Q: The target is human proteasome assembly chaperone 4: MEGLVVAAGGDVSLHNFSARLWEQLVHFHVMRLTDSLFLWVGATPHLRNLAVAMCSRYDSIPVSTSLLGDTSDTTSTGLAQRLARKTNKQVFVSYNLQNTDSNFALLVENRIKEEMEAFPEKF

The starting antibody Fv, with each chain numbered sequentially, is: VH: QVQLQQWGAGLLKPSETLSLTCAVYGGSFRVQSWSWIRQPPGKGLEWIGEIYSSGLTFYNPSLKSRVTMSVDTSKNQFSLKVSSVTAADTAVYFCARLVLDEGFFDVWGKGTTVTVSS VL: QSVLTQPPSASGTPGQRVSISCSGSSSNIGRSHVWWYQQLPGTAPKLLIFDNDERPSGVPDRFSGSKSGTSASLAISGLRSEDEADYYCAAADKSQFEWVFGTGTKVTVL

The predicted pose of the binder on its target:
Amino acid sequence: MEGLVVAAGGDVSLHNFSARLWEQLVHFHVMRLTDSLFLWVGATPHLRNLAVAMCSRYDSIPVSTSLLGDTSDTTSTGLAQRLARKTNKQVFVSYNLQNTDSNFALLVENRIKEEMEAFPEKF
Amino acid sequence: QVQLQQWGAGLLKPSETLSLTCAVYGGSFRVQSWSWIRQPPGKGLEWIGEIYSSGLTFYNPSLKSRVTMSVDTSKNQFSLKVSSVTAADTAVYFCARLVLDEGFFDVWGKGTTVTVSS
Amino acid sequence: QSVLTQPPSASGTPGQRVSISCSGSSSNIGRSHVWWYQQLPGTAPKLLIFDNDERPSGVPDRFSGSKSGTSASLAISGLRSEDEADYYCAAADKSQFEWVFGTGTKVTVL
């Protein structure tokens, strides 16, 4: 959509994809901003378990915090922290899947990393 | 079109280790799960496990202690080992891609008959 | 160890409708989509139905699936001699990270 192109360095990029992981169809929505990413992962249209992480010049481990959801559920904070480290960006994650199995969460994360390798410009 | 070719030793003695390999042709090895399923003579299908190109694996809990799967991404191959076999492990073993996003259908190898002598 | 239960056999004459049940539990069919596979004699299984009631391209619409509660059903309408095969349901079992298959149903065309 050429009419929506903004000056260099100001573009908002959307990247949406889906994957069958185990038996479940999982949807991924990525919004790339200047030095930031928002990642929504889910099967139902909720905004749950929202977290943010960013790298700090004073700490080798990214700083993260939970914005919505149960703080004892570390899925979003853990994922945001690992993706912030990988991308060196501020990363928001909203994880909206009822499956709490840690093996399934690893599968979801692996799928995101493979998409980053295939389409690095989208992240 | 994706095709699977499988091979391995078909006759084993009790306590030996079953080893099978499956090669993937005509498609991407990335982002897909690769499975092993077995079918004892005259019986139904039993899922053994699945592996991703990353090496992430998931096994049938009843077989988990004896099963190892591995992947060689440089050759687009994945492998199955079942240790300490008995006559109960006699079956046709299939490699397969069971489910894929984007509407591609399942793909199965032709099967390898494995017999464990008594 | 979860197993999905199917009748061991079903039969019909050409043109008839045959239904195959698949019974599971709240840990599998109750929380998972159901797949159906057709296995012709001497061959590997092939996907017939996915996500309860969807057909892959190339599967005739006389094959249909449904799911209710902890049970699923495959129906074959307009039965033909080439439908003589073994049929298996499958689902994920959410009590563990695994796939489970049904016990299988042999369909005979009389």
């Amino acid at each position: 959509m050429e009419g929506l192109v903004v000056a260099a360095g100001g573009d908002v990029s959307l990247h949406n994809f889906s994957a069958r992981l185990w038996e479940q169809l999982v949807h991924f929505h990525v919004m790339r901003l200047t030095d930031s990413l928002f990642l929504w992962v889910g099967a139902t249209p909720h905004l749950r378990n929202l977290a943010v992480a960013m790298c700090s010049r004073y700490d080798s481990i990214p700083v993260s915090t939970s914005l919505l959801g149960d703080t004892s559920d570390t899925t979003s904070t853990g994922l945001a922290q690992r993706l912030a480290r990988k991308t060196n960006k501020q990363v928001f994650v909203s994880y909206n899947l009822q499956n709490t199995d840690s093996n399934f969460a690893l599968l979801v994360e692996n799928r995101i990393k493979e998409e980053m390798e295939a389409f690095p410009e989208k992240f | 079109q994706v095709q699977l070719q499988q091979w391995g030793a078909g006759l084993l003695k009790p306590s030996e280790t079953l080893s099978l390999t499956c090669a993937v042709y005509g498609g991407s090895f990335r982002v897909q799960s690769w499975s092993w399923i077995r079918q004892p003579p005259g019986k139904g299908l039993e899922w053994i496990g699945e592996i991703y190109s990353s090496g992430l694996t998931f096994y049938n809990p009843s077989l988990k202690s004896r099963v190892t799967m591995s992947v060689d991404t440089s050759k687009n191959q994945f492998s199955l080992k079942v240790s300490s076999v008995t006559a109960a492990d006699t079956a046709v073993y299939f490699c397969a891609r069971l489910v894929l996003d984007e509407g591609f259908f399942d793909v199965w190898g032709k099967g390898t008959t494995v017999t464990v002598s008594s | 160890q979860s197993v999905l239960t199917q009748p061991p056999s079903a039969s019909g004459t050409p043109g008839q409708r045959v239904s195959i049940s698949c019974s599971g539990s709240s840990s599998n069919i109750g929380r998972s989509h159901v797949w159906w596979y057709q296995q012709l004699p001497g061959t590997a299984p092939k996907l017939l139905i996915f996500d309860n009631d969807e057909r892959p391209s190339g599967v005739p619409d006389r094959f249909s699936g449904s799911k209710s509660g902890t049970s699923a059903s495959l129906a074959i309408s307009g039965l033909r001699s080439e439908d003589e095969a073994d049929y298996y349901c499958a689902a994920a079992d959410k009590s563990q990270f695994e796939w489970v298959f049904g016990t299988g149903t042999k369909v005979t065309v009389l």

A: Every structure described here, and every gain, loss or lack of effect, is computed rather than measured.

Q: The first step is heavy G103Y, in CDR-H3, where glycine makes no steady contact with the target. Does binding become more or less favourable?

A: More favourable, by prediction, and the change is kept. Tyrosine lies against target R20, W22 and E23 and hydrogen-bonds to the backbone of the latter two. Its ring probably fills space that glycine leaves empty.

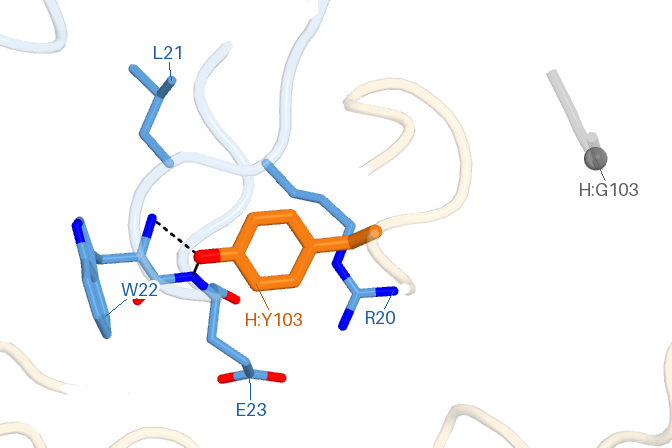
Heavy G103Y beside target R20, L21, W22 and E23, with the old residue gray, the new one orange and target residues blue. The close-ups each come from a single predicted structure, whose polar contacts are dashed; the text follows the consensus of the predictions, so the two can differ.

Q: Light H33, in CDR-L1, hydrogen-bonds to target R20 and E23. Relative to the best design so far, is light H33Y tighter or looser?

A: Neither; predicted affinity is about equal, so histidine stays. Tyrosine rests on target R20 without those hydrogen bonds, and extra packing nearby may compensate.

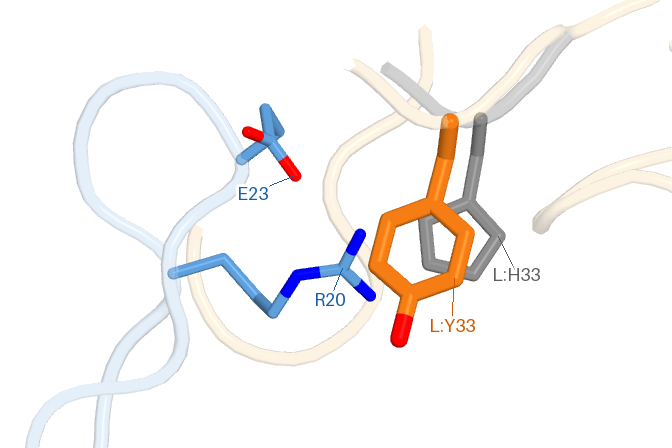
Light H33Y with target R20 and E23.

Q: Light K94V replaces a CDR-L3 lysine that forms a salt bridge with target E23. Weaker or stronger?

A: Stronger in the model, and valine is carried forward. It sits against target E23, as light S32 now does too. An exposed salt bridge often earns little in water, so a compact, less flexible side chain may serve better.

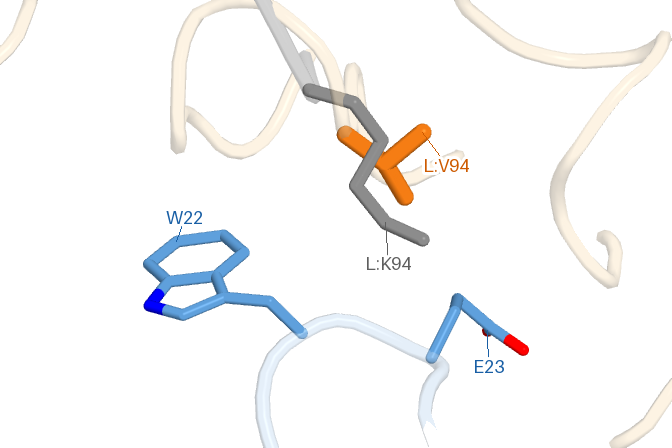
Light K94V with target W22 and E23.

Q: Light S32, in CDR-L1, touches and hydrogen-bonds to target E23. How does light S32G affect the favourability of binding?

A: It is essentially unaffected in the prediction, and serine stays. Glycine only grazes target E23, suggesting that the serine's hydrogen bond is dispensable.

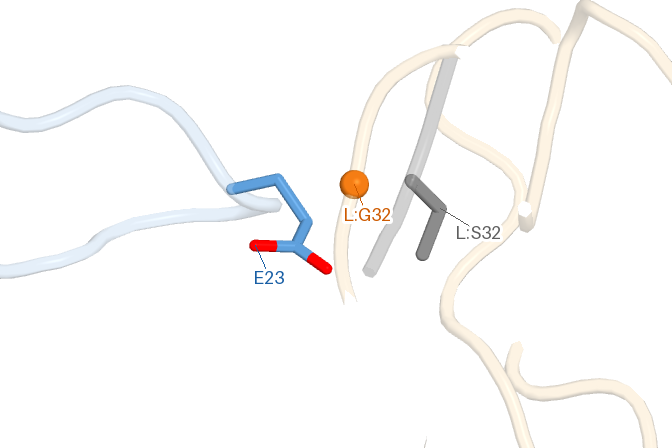
Light S32G with target E23.

Q: Heavy L56, in CDR-H2, lies against L106 and L107 on the target's helix. Does heavy L56W bind more tightly or more loosely?

A: Far more loosely, by prediction, so leucine stays. Tryptophan meets target N103 and L106 but leaves L107, and heavy F58 loses its contact with target N103. The large ring probably disturbs a patch that leucine fits closely.

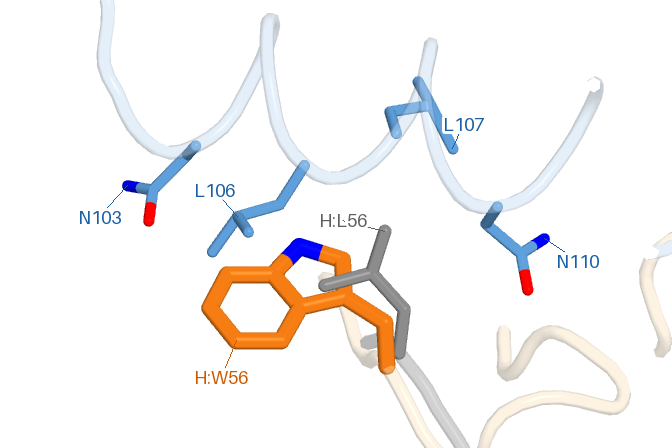
Heavy L56W with target N103, L106, L107 and N110.

Q: Light F97, in CDR-L3, nestles against target W22, D101 and F104. Weaker or stronger with light F97K?

A: Predicted to be much weaker, and it is dropped. The model cannot place the variant reliably, so its contacts are unknown. Lysine is presumably a poor substitute for a ring beside two aromatic target residues.

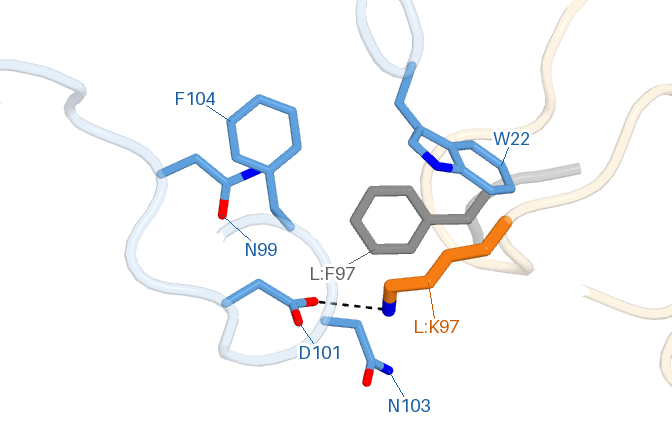
Light F97K with target W22, N99, D101, N103 and F104.

Q: Light R31, in CDR-L1, only brushes target E23. What does light R31Y do to the favourability of binding?

A: The computed favourability falls sharply, so arginine stays. Tyrosine reaches target Q24, while heavy Y103 loses its packing on target R20 and its hydrogen bond to the E23 backbone. The new ring may unsettle that neighbouring patch.

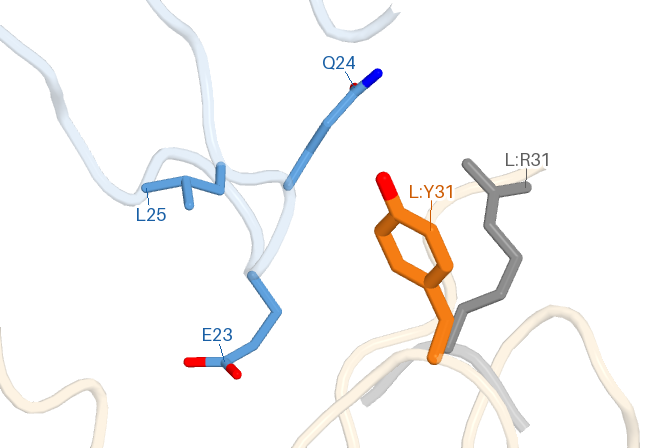
Light R31Y with target E23, Q24 and L25.

Q: Heavy S54, in CDR-H2, hydrogen-bonds to target N110. Is heavy S54T tighter or looser than the best design so far?

A: Neither, as modelled, and it is not adopted. Threonine keeps the hydrogen bond and adds packing against target N110, but its extra methyl group apparently earns little.

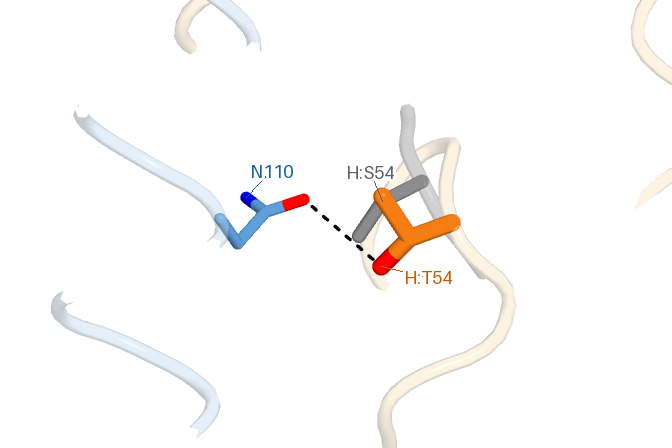
Heavy S54T with target N110.

Q: The next step is light E98S, at a CDR-L3 glutamate that scarcely reaches target W22. Weaker or stronger?

A: Neither, by prediction, so glutamate remains. Serine is just as marginal to target W22, which suggests that the charge here matters little.

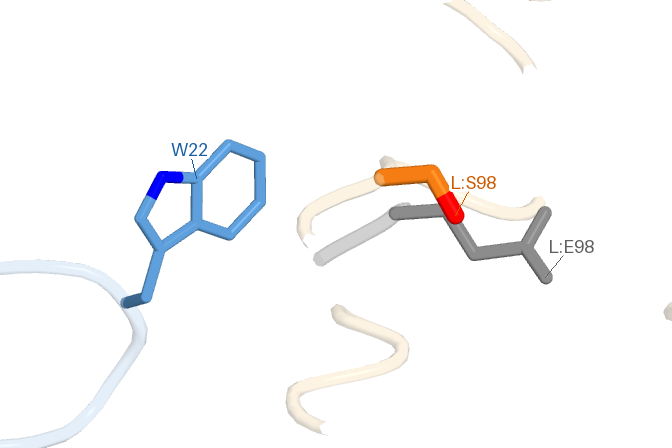
Light E98S with target W22.

Q: Heavy R30, in CDR-H1, has no lasting contact with the target. How does heavy R30H affect the energetics of binding?

A: They are about the same in the model, and arginine stays. Histidine just skims target E114 and E117, probably too lightly to count.

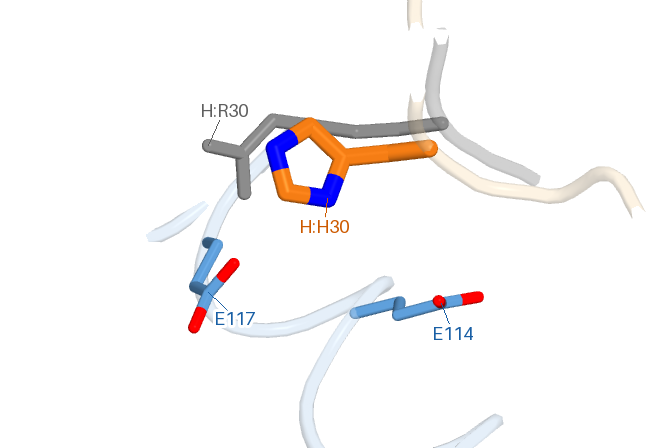
Heavy R30H with target E114 and E117.

Q: Light R31D reverses the charge of the arginine that brushes target E23. Tighter or looser?

A: Neither; expected affinity matches the best design so far, which stands. Aspartate also hardly meets target E23. The penalty for tyrosine here therefore seems to come from its bulky ring rather than from losing the positive charge.

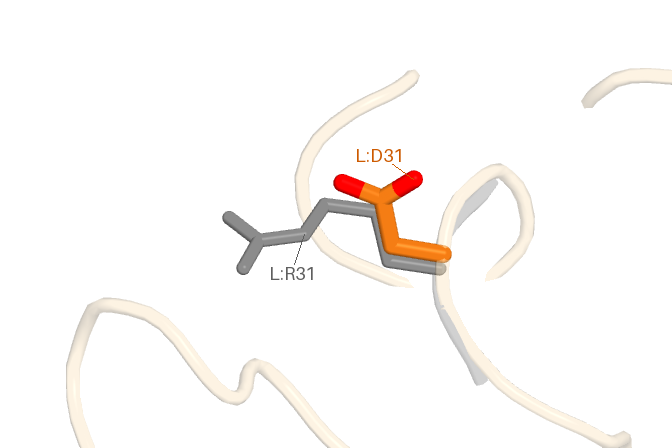
Light R31D, with no target residue near enough to be drawn.

Q: Light F97R puts arginine where phenylalanine contacts target W22, D101 and F104. Is the binder weaker or stronger?

A: Far weaker in the prediction, so phenylalanine stays. Arginine forms a salt bridge with target D101, but no longer touches W22 or F104, and the antibody sits differently. As with lysine, a charge seems unable to replace the aromatic packing.

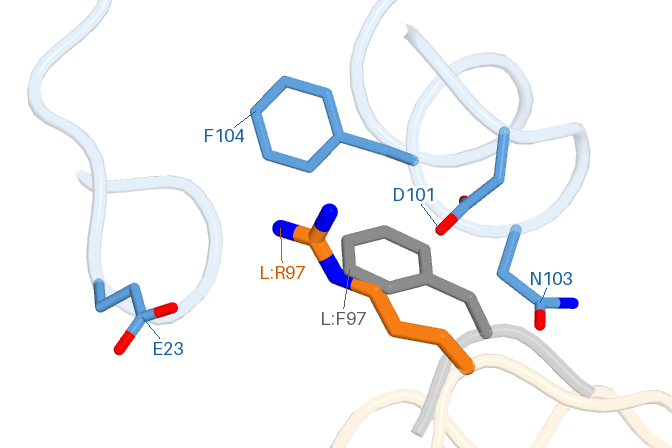
Light F97R with target E23, D101, N103 and F104.

Q: Heavy E102, in CDR-H3, makes only glancing contact with target R20. Does heavy E102D make binding more or less favourable?

A: The computed effect is negligible, and glutamate is retained. The shorter aspartate has no steady partner on the target, but there is probably little to lose here.

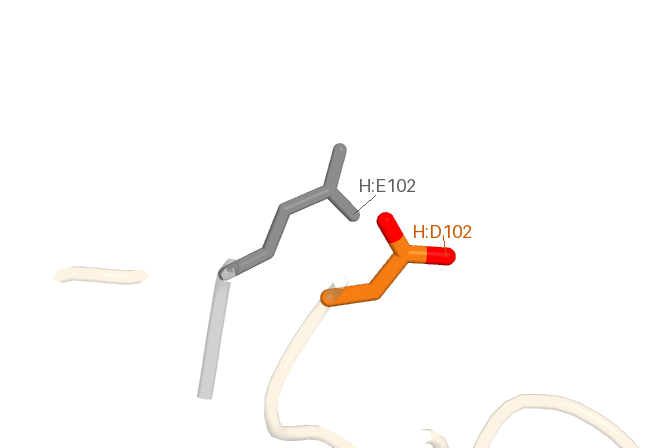
Heavy E102D, with no target residue close enough to show.

Q: Heavy E50, in CDR-H2, rests against target W22. Is heavy E50A a tighter or a looser binder?

A: Looser, by prediction, so it is set aside. Alanine makes no stable target contact, and light A92 also loses touch with target W22. Glutamate likely forms part of the wall around that tryptophan.

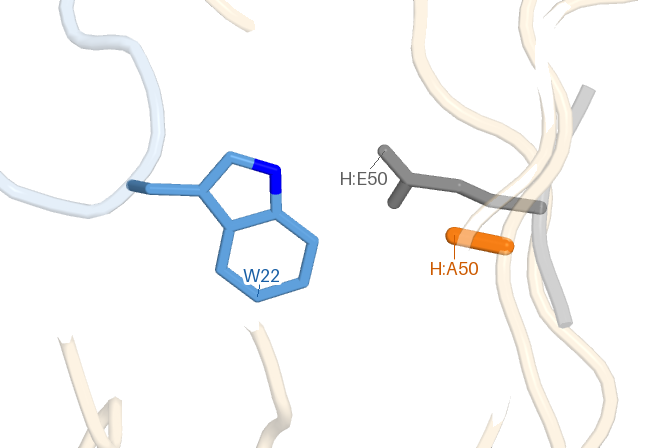
Heavy E50A with target W22.

Q: And heavy E50F, replacing the same glutamate beside target W22: weaker or stronger?

A: Much weaker in the model, so glutamate stays again. No dependable arrangement emerges to explain why. One possibility is that a rigid ring crowds the space that alanine underfills.

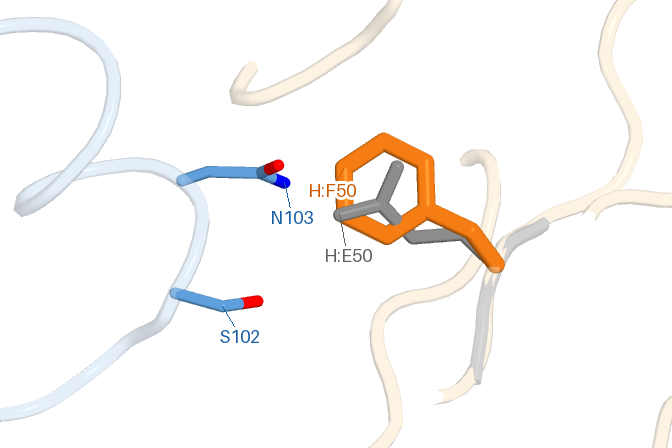
Heavy E50F with target S102 and N103.

Q: Heavy Y103 lies on target R20 and E23 and hydrogen-bonds to the backbone of W22 and E23. How does heavy Y103F affect the favourability of binding?

A: It is predicted to hold level, and tyrosine is kept. Phenylalanine presses against target W22 and E23 without the hydrogen bonds. This suggests that the ring, more than the hydroxyl, gives the advantage over glycine.

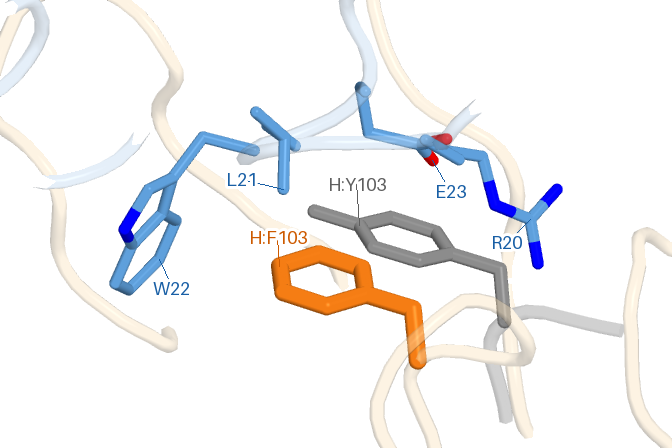
Heavy Y103F with target R20, L21, W22 and E23.

Q: Heavy V31, in CDR-H1, touches target R111. Against the best design so far, is heavy V31F tighter or looser?

A: Tighter, as computed, and the change is carried forward. Phenylalanine spreads across target R111, E114, E115 and A118, and its backbone hydrogen-bonds to E114. Even charged helix residues offer nonpolar stretches of side chain, which the ring probably covers better than valine can.

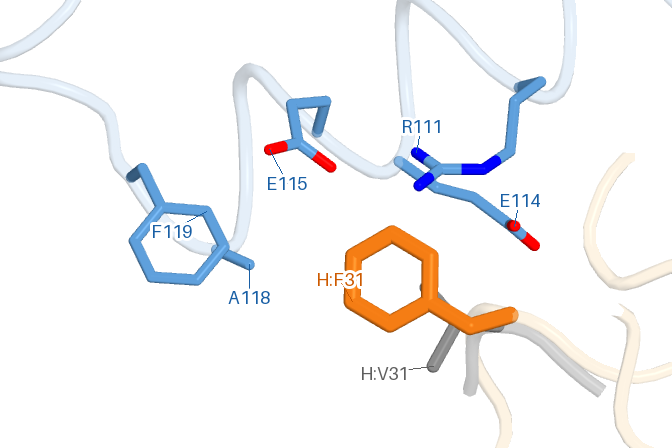
Heavy V31F with target R111, E114, E115, A118 and F119.

Q: Light S32K replaces the serine that touches and hydrogen-bonds to target E23. Weaker or stronger?

A: Slightly weaker, by prediction, so serine remains. Lysine lies along target E23 and hydrogen-bonds to its backbone, but forms no salt bridge. Restraining a long side chain without pairing its charge may carry a small cost.

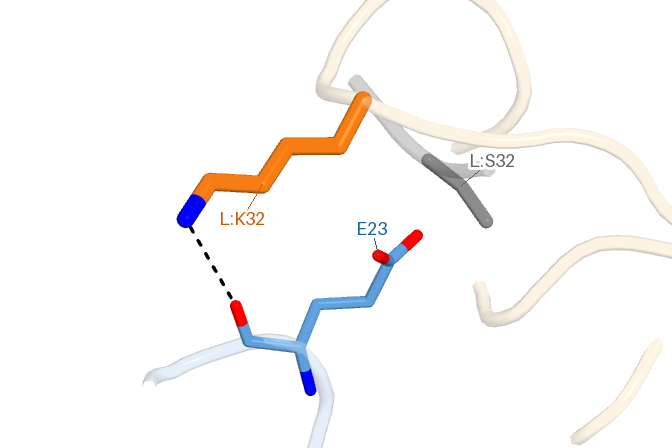
Light S32K with target E23.

Q: Heavy F58, in CDR-H2, contacts target W22, N103 and L107. Does heavy F58W raise or lower the favourability of binding?

A: It lowers it greatly in the model, and phenylalanine stays. The variant's placement is too uncertain for contacts to explain this. Tryptophan may simply be too large for the space between the target's loop and helix.

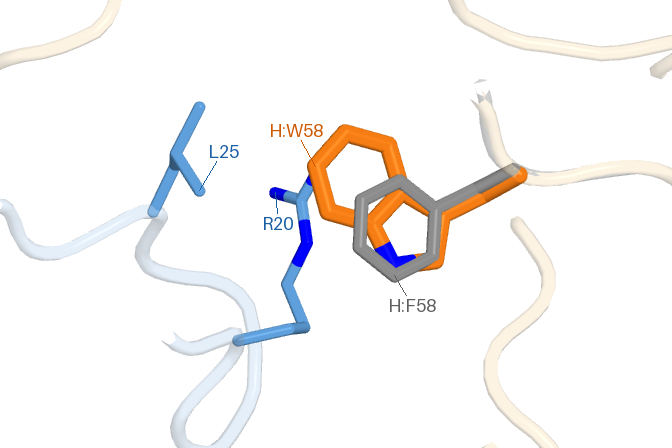
Heavy F58W with target R20 and L25.

Q: Which design ranks highest overall?

A: The one carrying heavy G103Y, light K94V and heavy V31F. It is predicted to bind far better than the start, and its interface is modelled with confidence. Its sequence is: VH: QVQLQQWGAGLLKPSETLSLTCAVYGGSFRFQSWSWIRQPPGKGLEWIGEIYSSGLTFYNPSLKSRVTMSVDTSKNQFSLKVSSVTAADTAVYFCARLVLDEYFFDVWGKGTTVTVSS VL: QSVLTQPPSASGTPGQRVSISCSGSSSNIGRSHVWWYQQLPGTAPKLLIFDNDERPSGVPDRFSGSKSGTSASLAISGLRSEDEADYYCAAADVSQFEWVFGTGTKVTVL

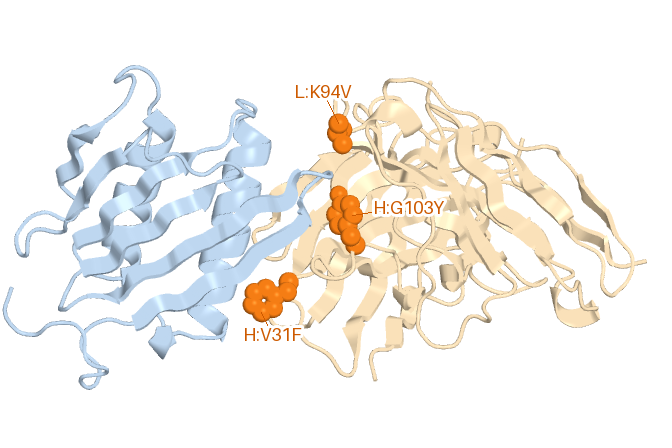
The whole final complex, with the target pale blue, the binder pale orange and the side chains that differ from the start as orange spheres.

Q: What does this target want from a binder?

A: The predictions favor close packing on two neighbouring surfaces of the target: the stretch from R20 to E23, and the helix from N103 to A118. Target W22 is the centrepiece, surrounded by heavy W47, E50, F58 and Y103 and light A92, F97 and W99.

Around that tryptophan, they favor an aromatic ring at heavy 103, where tyrosine and phenylalanine do about equally well, along with phenylalanine at light 97 and heavy 58 and glutamate at heavy 50. Beside target E23, compact valine at light 94 is preferred to lysine, despite the lost salt bridge.

Along the helix, they favor leucine at heavy 56 against target L106 and L107, and phenylalanine at heavy 31 over the patch from target R111 to A118. Serine or threonine at heavy 54 can supply the hydrogen bond to target N110.

Q: And what should a designer avoid?

A: The largest predicted losses come from bulkier rings at heavy 50, 56 and 58, tyrosine at light 31, and a positive charge in place of the ring at light 97. Trimming heavy 50 to alanine also costs, while the swaps tried at heavy 30, heavy 102 and light 98 make little difference. Overall, the predictions favor adding a ring where target surface is left uncovered, and preserving size and shape where the fit is already close.